The target is a DUF7793 domain-containing protein from Bacteroidota.

Target sequence: MQSYFENDFTQYMLVDNIVHIIYKKGVIIDLQASKRIVRDRLMFQEERAYPILCDIRQLRRVDKAARDYLALEGSLLVKALAFIIEPPVTDVMTRFYLMTNHPDIPTASFREISKALAFLSRFLSLGLGTILF

Starting minibinder sequence: SERDRYARRLDRFAEQLDDLIAEFREVVDDLDRRNDDREYRRLKRNFRIAARDARVMIRISRRNIGSSDFFFSVYLVEDLIEVLADLIRRLRRQ

A model of the two together, with the target as the first chain:
Amino acid sequence: MQSYFENDFTQYMLVDNIVHIIYKKGVIIDLQASKRIVRDRLMFQEERAYPILCDIRQLRRVDKAARDYLALEGSLLVKALAFIIEPPVTDVMTRFYLMTNHPDIPTASFREISKALAFLSRFLSLGLGTILF
Amino acid sequence: SERDRYARRLDRFAEQLDDLIAEFREVVDDLDRRNDDREYRRLKRNFRIAARDARVMIRISRRNIGSSDFFFSVYLVEDLIEVLADLIRRLRRQ
């Protein structure tokens, strides 16, 4: 299992069965970038679903088409999603995203990585055929 | 003058926001007398949140005139203004 990969936009790491995605500083996420980010994530995950920690603190621009694509196609093989944010700008960006898109997967935002990991840990074992109640 | 153009653009956004807030108050004053369902309450909450966020992003954009971060925050202002207008349209259908 590859434990690290990166493209022009994001870094991917597998740590304790949680996939970490870190957006690089200075990138602009348009539709084509979002398609590559999702495609490379799926390849990195090797057809297995994981909880995702998504660090957007360096992210400065995601256009509308990219946001719509990520909301629809970006949830494939995602058990749960935690955003790491930094107020005020990425906080506003995340609220706007959640207000305009309605993700089907458990999703939350955090300023502290430890709280994000605690949230995600609840989803580590239950996606492997366990009865969902 | 370049700085002046950006400042005037932000002033126009602030005026648009004020107009949207005034329109929101008018619409809500009328609807509160006859509507209290969950969708109506959700639309009101979303408007208030987006309006506060827009004000914050305008303030940040004013501080960032002349830096690379200006366009990042001003894009959020544009997005938020569009959403506020859409929320007004949806509220009027309540």
């Amino acid at each position: 299992m590859q434990s690290y990969f990166e493209n022009d936009f994001t870094q991917y790491m597998l740590v304790d069965n949680i996939v970490h995605i870190i957006y690089k500083k200075g990138v602009i996420i348009d539709l084509q970038a979002s398609k590559r980010i999702v495609r490379d994530r799926l390849m990195f995950q090797e057809e297995r679903a994981y909880p995702i920690l998504c660090d957007i603190r360096q992210l400065r621009r995601v256009d509308k088409a990219a946001r719509d694509y990520l909301a629809l196609e970006g949830s494939l093989l995602v058990k749960a999603l935690a955003f790491i944010i930094e107020p005020p700008v990425t906080d506003v960006m995340t609220r706007f995203y959640l207000m305009t898109n309605h993700p089907d997967i458990p999703t939350a935002s955090f300023r502290e990585i430890s709280k994000a990991l605690a949230f995600l840990s609840r989803f580590l074992s239950l996606g492997l055929g366990t009865i969902l109640f | 003058s370049e700085r002046d153009r950006y400042a005037r653009r932000l002033d126009r956004f602030a005026e648009q926001l004020d107009d949207l807030i005034a329109e929101f108050r008018e619409v809500v004053d009328d609807l509160d007398r006859r509507n209290d369902d969950r969708e109506y309450r959700r639309l009101k909450r979303n408007f208030r949140i987006a309006a506060r966020d827009a004000r914050v992003m305008i303030r940040i954009s004013r501080r960032n005139i002349g830096s690379s971060d200006f366009f990042f925050s001003v894009y959020l202002v544009e997005d938020l203004i569009e959403v506020l207008a859409d929320l007004i349209r949806r509220l009027r259908r309540q």

All structures and binding effects described here are computational predictions, with no experimental measurements behind them.

What does Y75L, in the binder's third helix, do to the starting design?

Computed binding goes up sharply. Y75 lies against the target's R61, whereas leucine makes no stable contact. Elsewhere, binder F72 gains target I28 and binder M57 loses target P88. The smaller side chain may let its neighbours settle better, though the contacts alone do not explain so large a gain. This variant becomes the template, the best design so far, on which the next step builds.

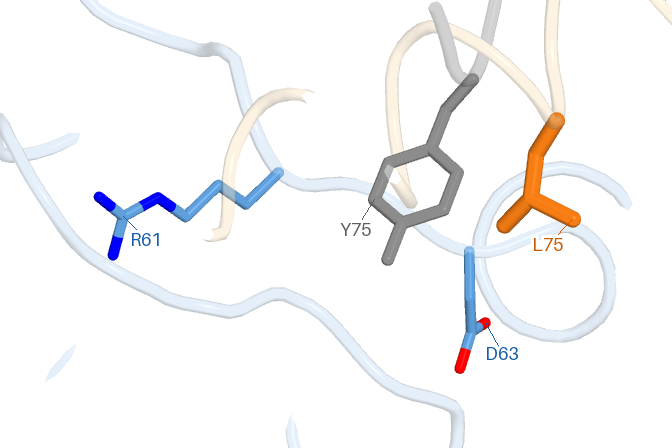
Y75L near target R61 and D63, with the old side chain in gray, the new one in orange and target residues in blue. Throughout, dashed lines are the polar contacts of just the one model drawn; a bond that most other predictions lack is treated as absent in the text.

How does I60Y+V83L, in helices 2 and 3, compare with the template?

It ranks better and is carried forward. I60 touches only target P88, while tyrosine also covers V89. V83 meets only target F96, while leucine also reaches M99 and T100. Both larger side chains plausibly bury more nonpolar surface, but this step cannot separate their contributions.

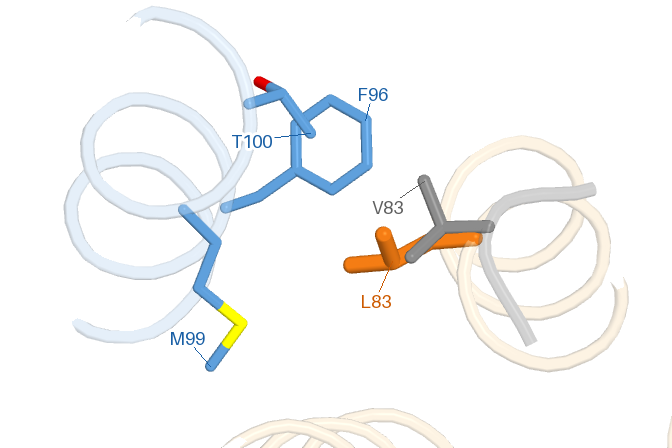
V83L beside target F96, M99 and T100.

What happens with D53M+D69Q, which replaces two acidic side chains?

Predicted affinity falls steeply, and the template stays. Methionine still touches target V92 and R95 but cannot form D53's salt bridge to R95. D69 contacts target R60 and pairs with R61, whereas glutamine lies against target I85 in a shifted pose. Losing charge pairing with these arginines is a likely cause, and either mutation could be responsible.

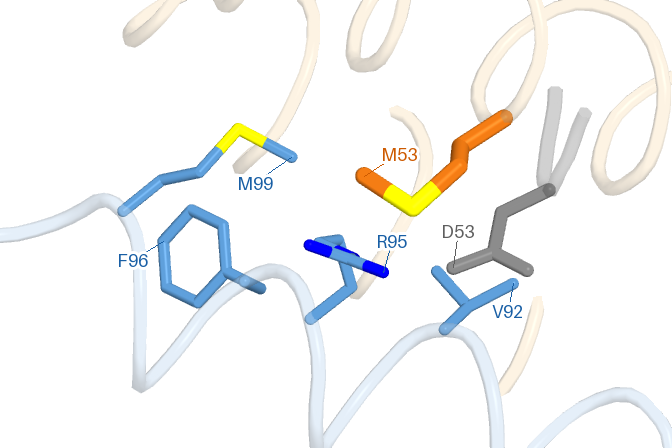
D53M among target V92, R95, F96 and M99.

Does lengthening an acid in helix 3, with D79E, make a difference?

Yes, the variant scores far below the template. Like aspartate, glutamate forms a salt bridge with target R67 and touches F96. Around it, binder F72 gains target V89 and M93, but binder L80 and L83 lose target V92 and M99, respectively. The extra methylene may preserve the charge pair at the expense of the helix's fit.

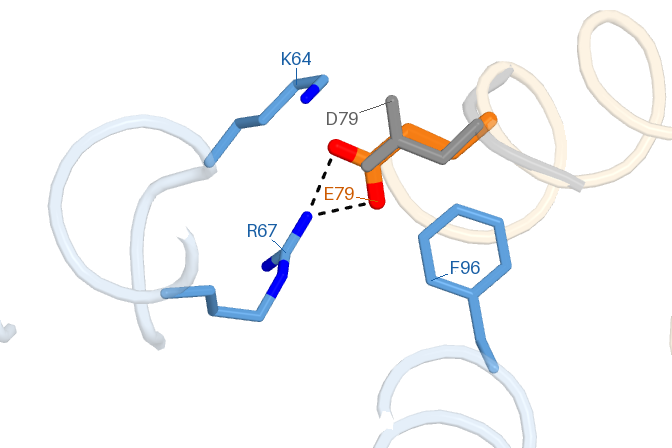
D79E with target K64, R67 and F96.

Where does I49M+D69E rank?

It ranks far worse than the template. In helix 2, methionine keeps I49's contact with target M99 and adds R95. Glutamate, however, gives up D69's hold on target R60 and R61 and only grazes E86. The binder shifts, and its L80 leaves target V92 and F96. The lost salt bridge may matter, though neither mutation is tested alone.

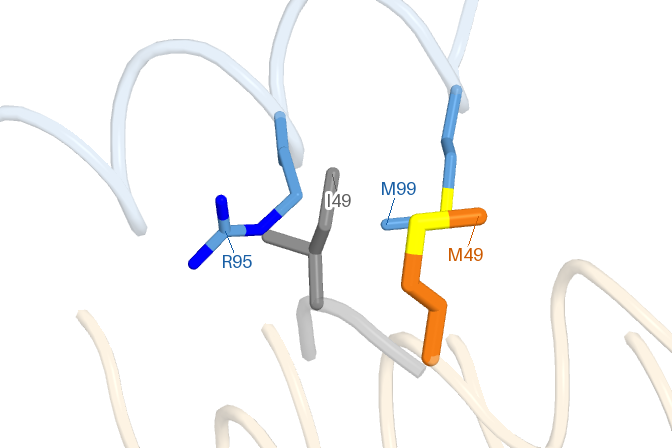
I49M next to target R95 and M99.

What follows from trimming a side chain with D79A?

Computed binding goes down markedly. Alanine still touches target F96 but has no carboxylate for R67. The pose moves, with binder F72 leaving target R61 for I56, I85 and V89. This suggests that the aspartate's salt bridge helps hold helix 3 in position.

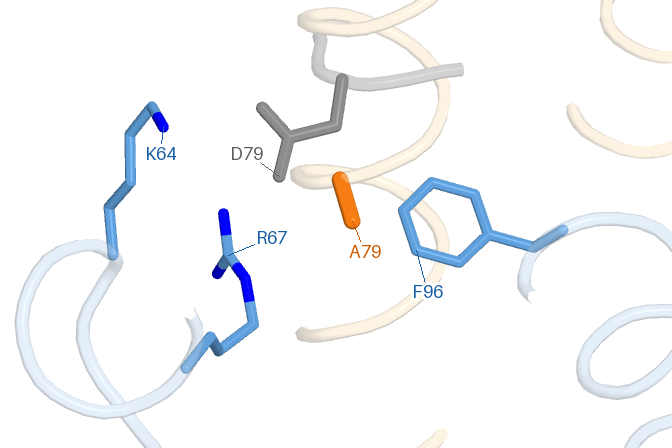
D79A with target K64, R67 and F96.

How does helix 3 respond to D69E+L83R?

The pair is predicted to weaken binding greatly. Glutamate loses D69's contacts with target R60 and R61 and finds no lasting replacement. Arginine retains L83's contacts with target F96 and T100 but loses M99. Placing a charge on this largely nonpolar patch could be costly, as could the missing salt bridge.

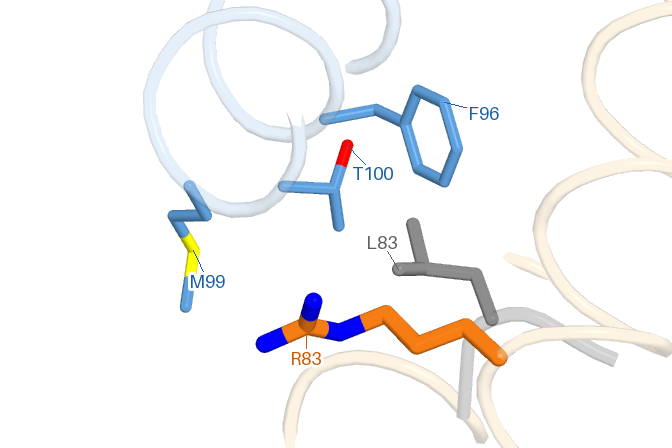
L83R beside target F96, M99 and T100.

What is the effect of D69P+D79P?

Predicted affinity falls far below the template's. The salt bridges to target R61 and R67 both disappear as the binder changes position. P69 merely brushes target I85, and P79 keeps only target F96. Proline also lacks the backbone hydrogen bond donor that a helix relies on, so distortion of helix 3 may add to the loss of charge.

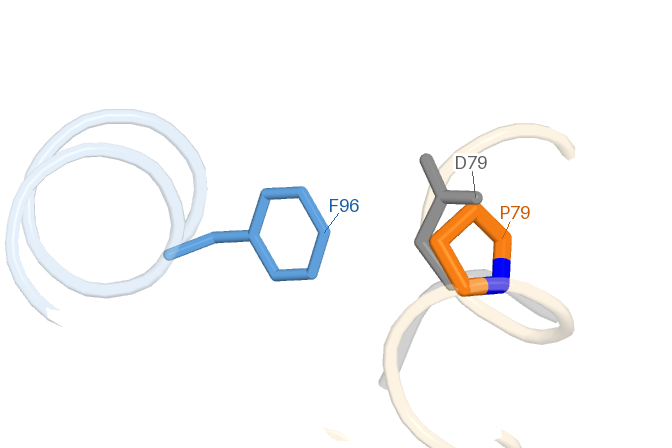
D79P near target F96, with the old binder laid onto the new pose.

How does I49P fare in helix 2?

It scores far below the template. Isoleucine rests against target M99, whereas proline has no consistent partner and the pose shifts. The mutation removes a hydrophobic contact and probably disturbs the helix too, so the result does not show how much the isoleucine side chain itself contributes.

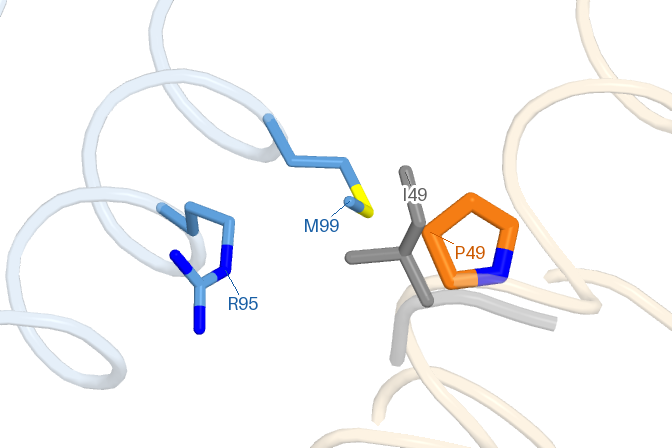
I49P next to target R95 and M99.

What comes of M57R+D79L, which changes both interface helices?

The variant ranks far worse, and its position on the target cannot be modelled reliably. In the template, M57 covers target V89 and V92, while D79 pairs with target R67. Bringing a charge to the valines and removing the arginine's partner both look unfavorable, but there are no trustworthy new contacts to confirm either idea.

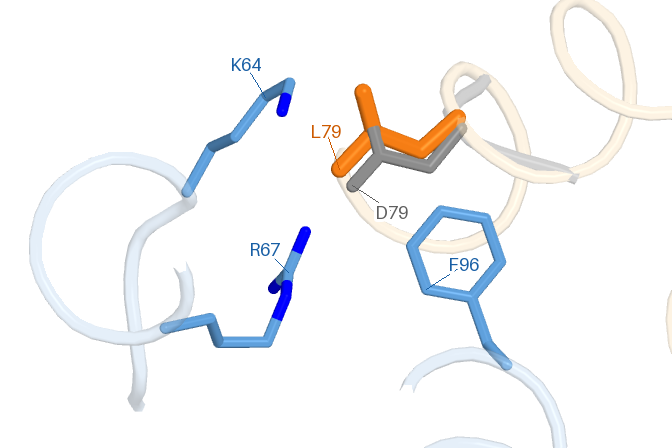
D79L near target K64, R67 and F96, with the variant laid onto the earlier design's pose.

Does F72V+L80Y, removing one ring from helix 3 and adding another, alter the prediction?

Computed binding goes down substantially. F72 touches target R61 and V62 in this template, while valine reaches only R60. Tyrosine keeps L80's contacts with target V92 and F96 and adds hydrogen bonds to their backbone. Those bonds apparently cannot offset the lost ring at binder position 72, the added bulk at 80, or both.

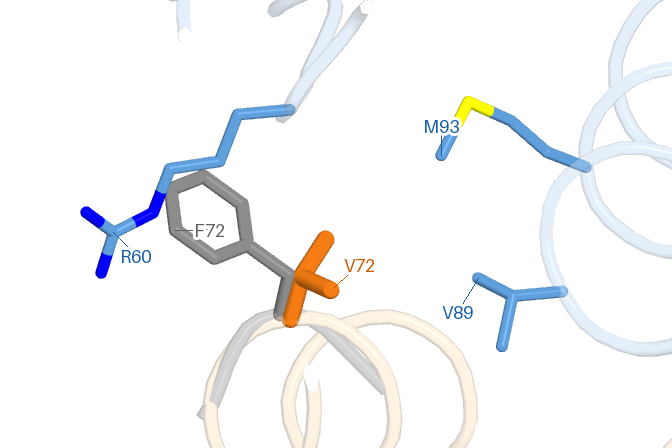
F72V near target R60, V89 and M93, with the old binder laid onto the new pose.

Which way does N46R+D79E move predicted affinity?

It falls a long way. In helix 2, arginine keeps N46's contact with target M99 and adds a hydrogen bond to its backbone. Glutamate still pairs with target R67, but binder L80 and L83 again lose target V92 and M99. Since D79E alone ranks far worse, this step says little about N46R beyond its failure to compensate.

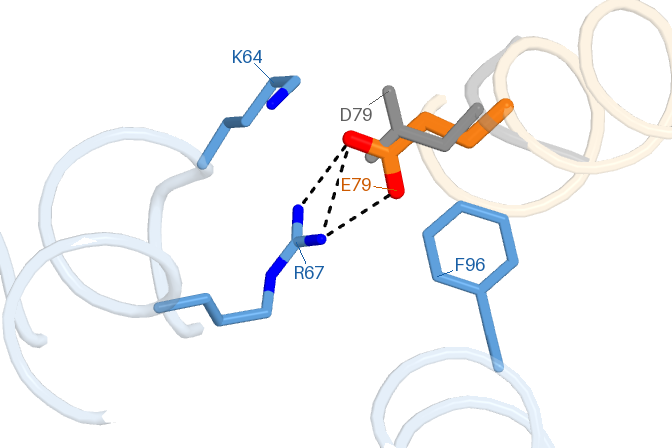
D79E alongside target K64, R67 and F96.

What does the hydrophobic swap M57F do in helix 2?

It is predicted to weaken binding considerably. Phenylalanine retains methionine's contacts with target V89 and V92 and adds P88, while binder L80 loses target V92. These contacts do not readily explain the drop. A rigid ring may simply fit less well here than a flexible chain.

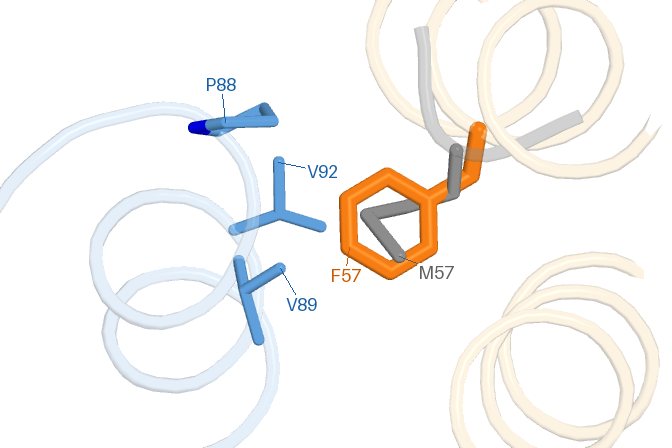
M57F against target P88, V89 and V92.

How does S68D+L83F compare with the template?

It scores above it and becomes the new template. In the loop before helix 3, S68 hydrogen bonds to target R61, whereas aspartate has no persistent contact. Phenylalanine meets target F96, M99 and T100, as leucine does. The ring may cover that patch more fully, or the added negative charge may suit the nearby target arginines, but neither mutation is isolated. Binder L80 loses target V92 here too, so that loss alone is unlikely to explain the earlier drops.

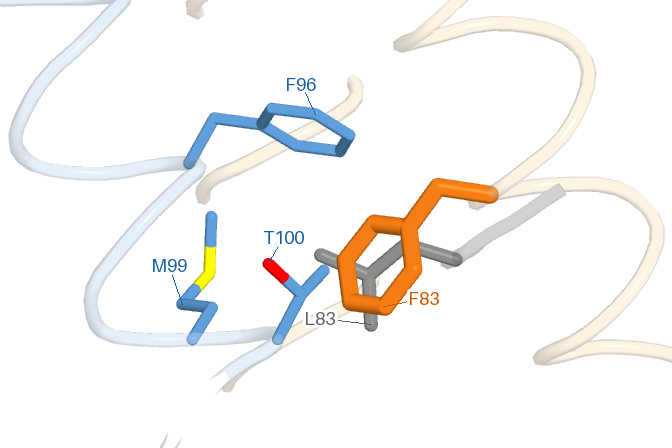
L83F beside target F96, M99 and T100.

Does adding a hydroxyl with F72Y matter?

Computed binding is essentially unchanged, and the template keeps F72. Both rings lie against target I28, R60 and R61, although binder D69 loses some contact with target R60. This loop surface seems to accept either aromatic side chain, with no evident benefit from the hydroxyl.

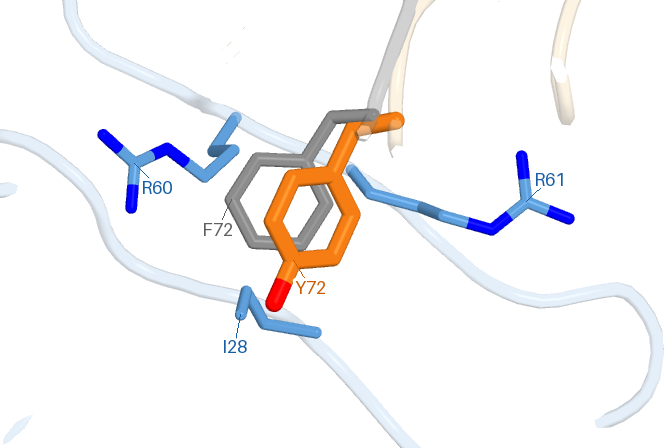
F72Y among target I28, R60 and R61.

What is the result of L76V, in the middle of helix 3?

Predicted affinity falls sharply. Leucine sits against target V92 and M93, but the shorter valine only skims V89 and V92. Binder F72 trades target I28 for V89 and M93, perhaps moving into the vacated space. Hydrophobic character alone seems insufficient here without leucine's reach.

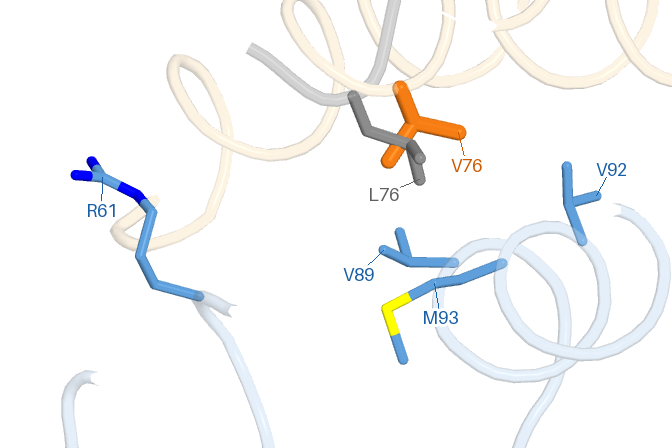
L76V with target R61, V89, V92 and M93.

How does D79E behave on the present template?

It ranks worse and is not kept. D79 now forms salt bridges with both R61 and R67 of the target. Glutamate keeps target R67 and F96 and touches K64, but loses R61. The shorter acid appears better placed to serve both arginines.

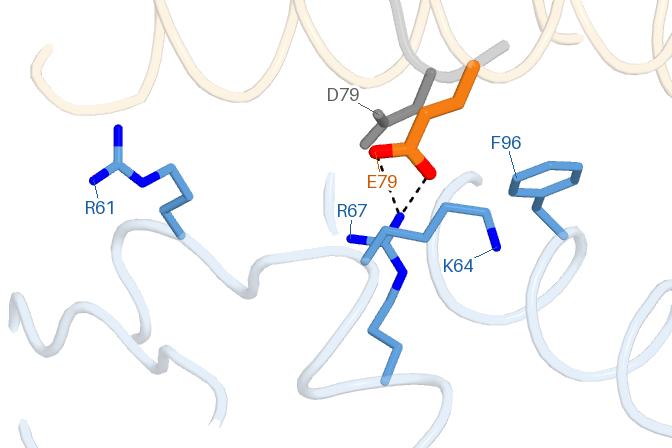
D79E among target R61, K64, R67 and F96.

What about a neutral amide at the same position, D79Q?

Computed binding goes down steeply. Glutamine maintains the contact with target F96 but forms neither salt bridge, and binder D69 also loses its pairing with target R60. Together with the alanine and glutamate variants, this suggests that both charge and length matter at binder position 79.

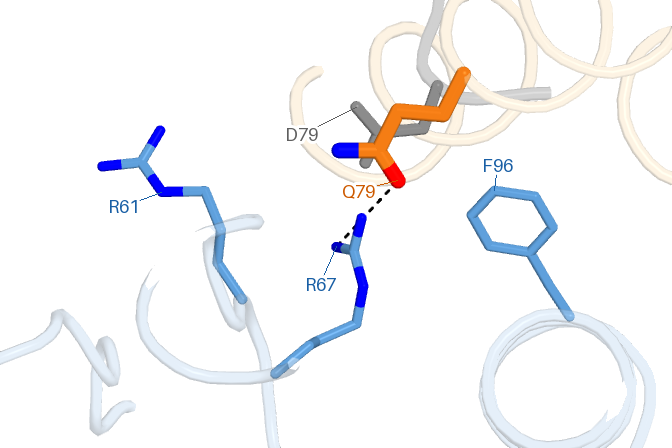
D79Q with target R61, R67 and F96.

Where does R52K+M57R, in helix 2, leave the design?

It scores far below the template, and the modelled complex is too uncertain to yield contacts. In the template, R52 lies near the like charge of target R95, a potential repulsion that lysine would not remove. M57 covers target P88, V89 and V92. Both variants containing M57R lack a reliable pose, which points to a charge on this nonpolar patch as the problem, although M57R is never tested alone.

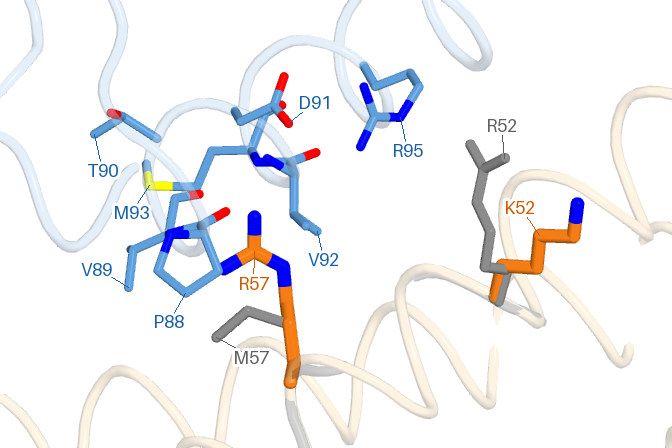
R52K+M57R near target P88, V89, V92, M93 and R95, with the variant laid onto the earlier design's pose.

The best design overall carries I60Y+S68D+Y75L+V83F relative to the start. It ranks far better than the starting design, and its interface is predicted with confidence.

Final sequence: SERDRYARRLDRFAEQLDDLIAEFREVVDDLDRRNDDREYRRLKRNFRIAARDARVMIRYSRRNIGSDDFFFSVLLVEDLIEFLADLIRRLRRQ

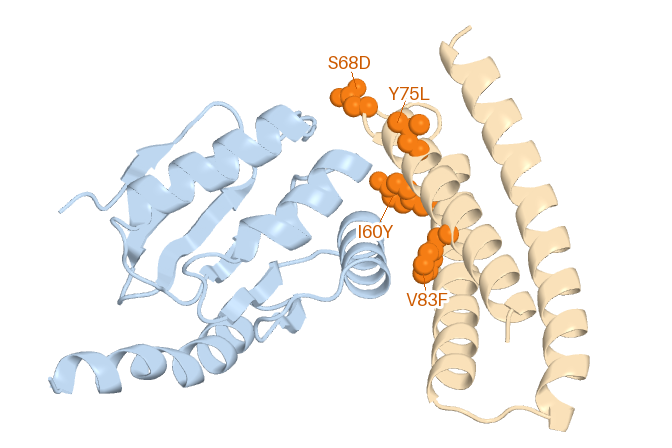
The whole final complex, with the target in pale blue, the binder in pale orange and side chains that differ from the start as orange spheres.

The predictions favor a binder that covers the target's helical surface with well-fitted hydrophobic side chains. On helix 2, I49 meets target M99, while flexible M57 and aromatic Y60 cover target P88 and V89. On helix 3, L76 reaches target V92 and M93, L80 touches target F96, and a large nonpolar residue at 83 spans target F96, M99 and T100. Facing the target's loops, binder position 72 accepts phenylalanine or tyrosine, and 75 does better with leucine than with tyrosine.

Around this core, the predictions favor short acids opposite the target's arginines. The clearest case is binder D79 with target R61 and R67. Binder D53 with target R95, and binder D69 with target R60 or R61, have support only from paired mutations. The changes to avoid are lengthening or neutralizing D79, shortening L76, putting phenylalanine at 57 and placing proline in the interface helices, and probably also introducing arginine at binder position 57 or 83.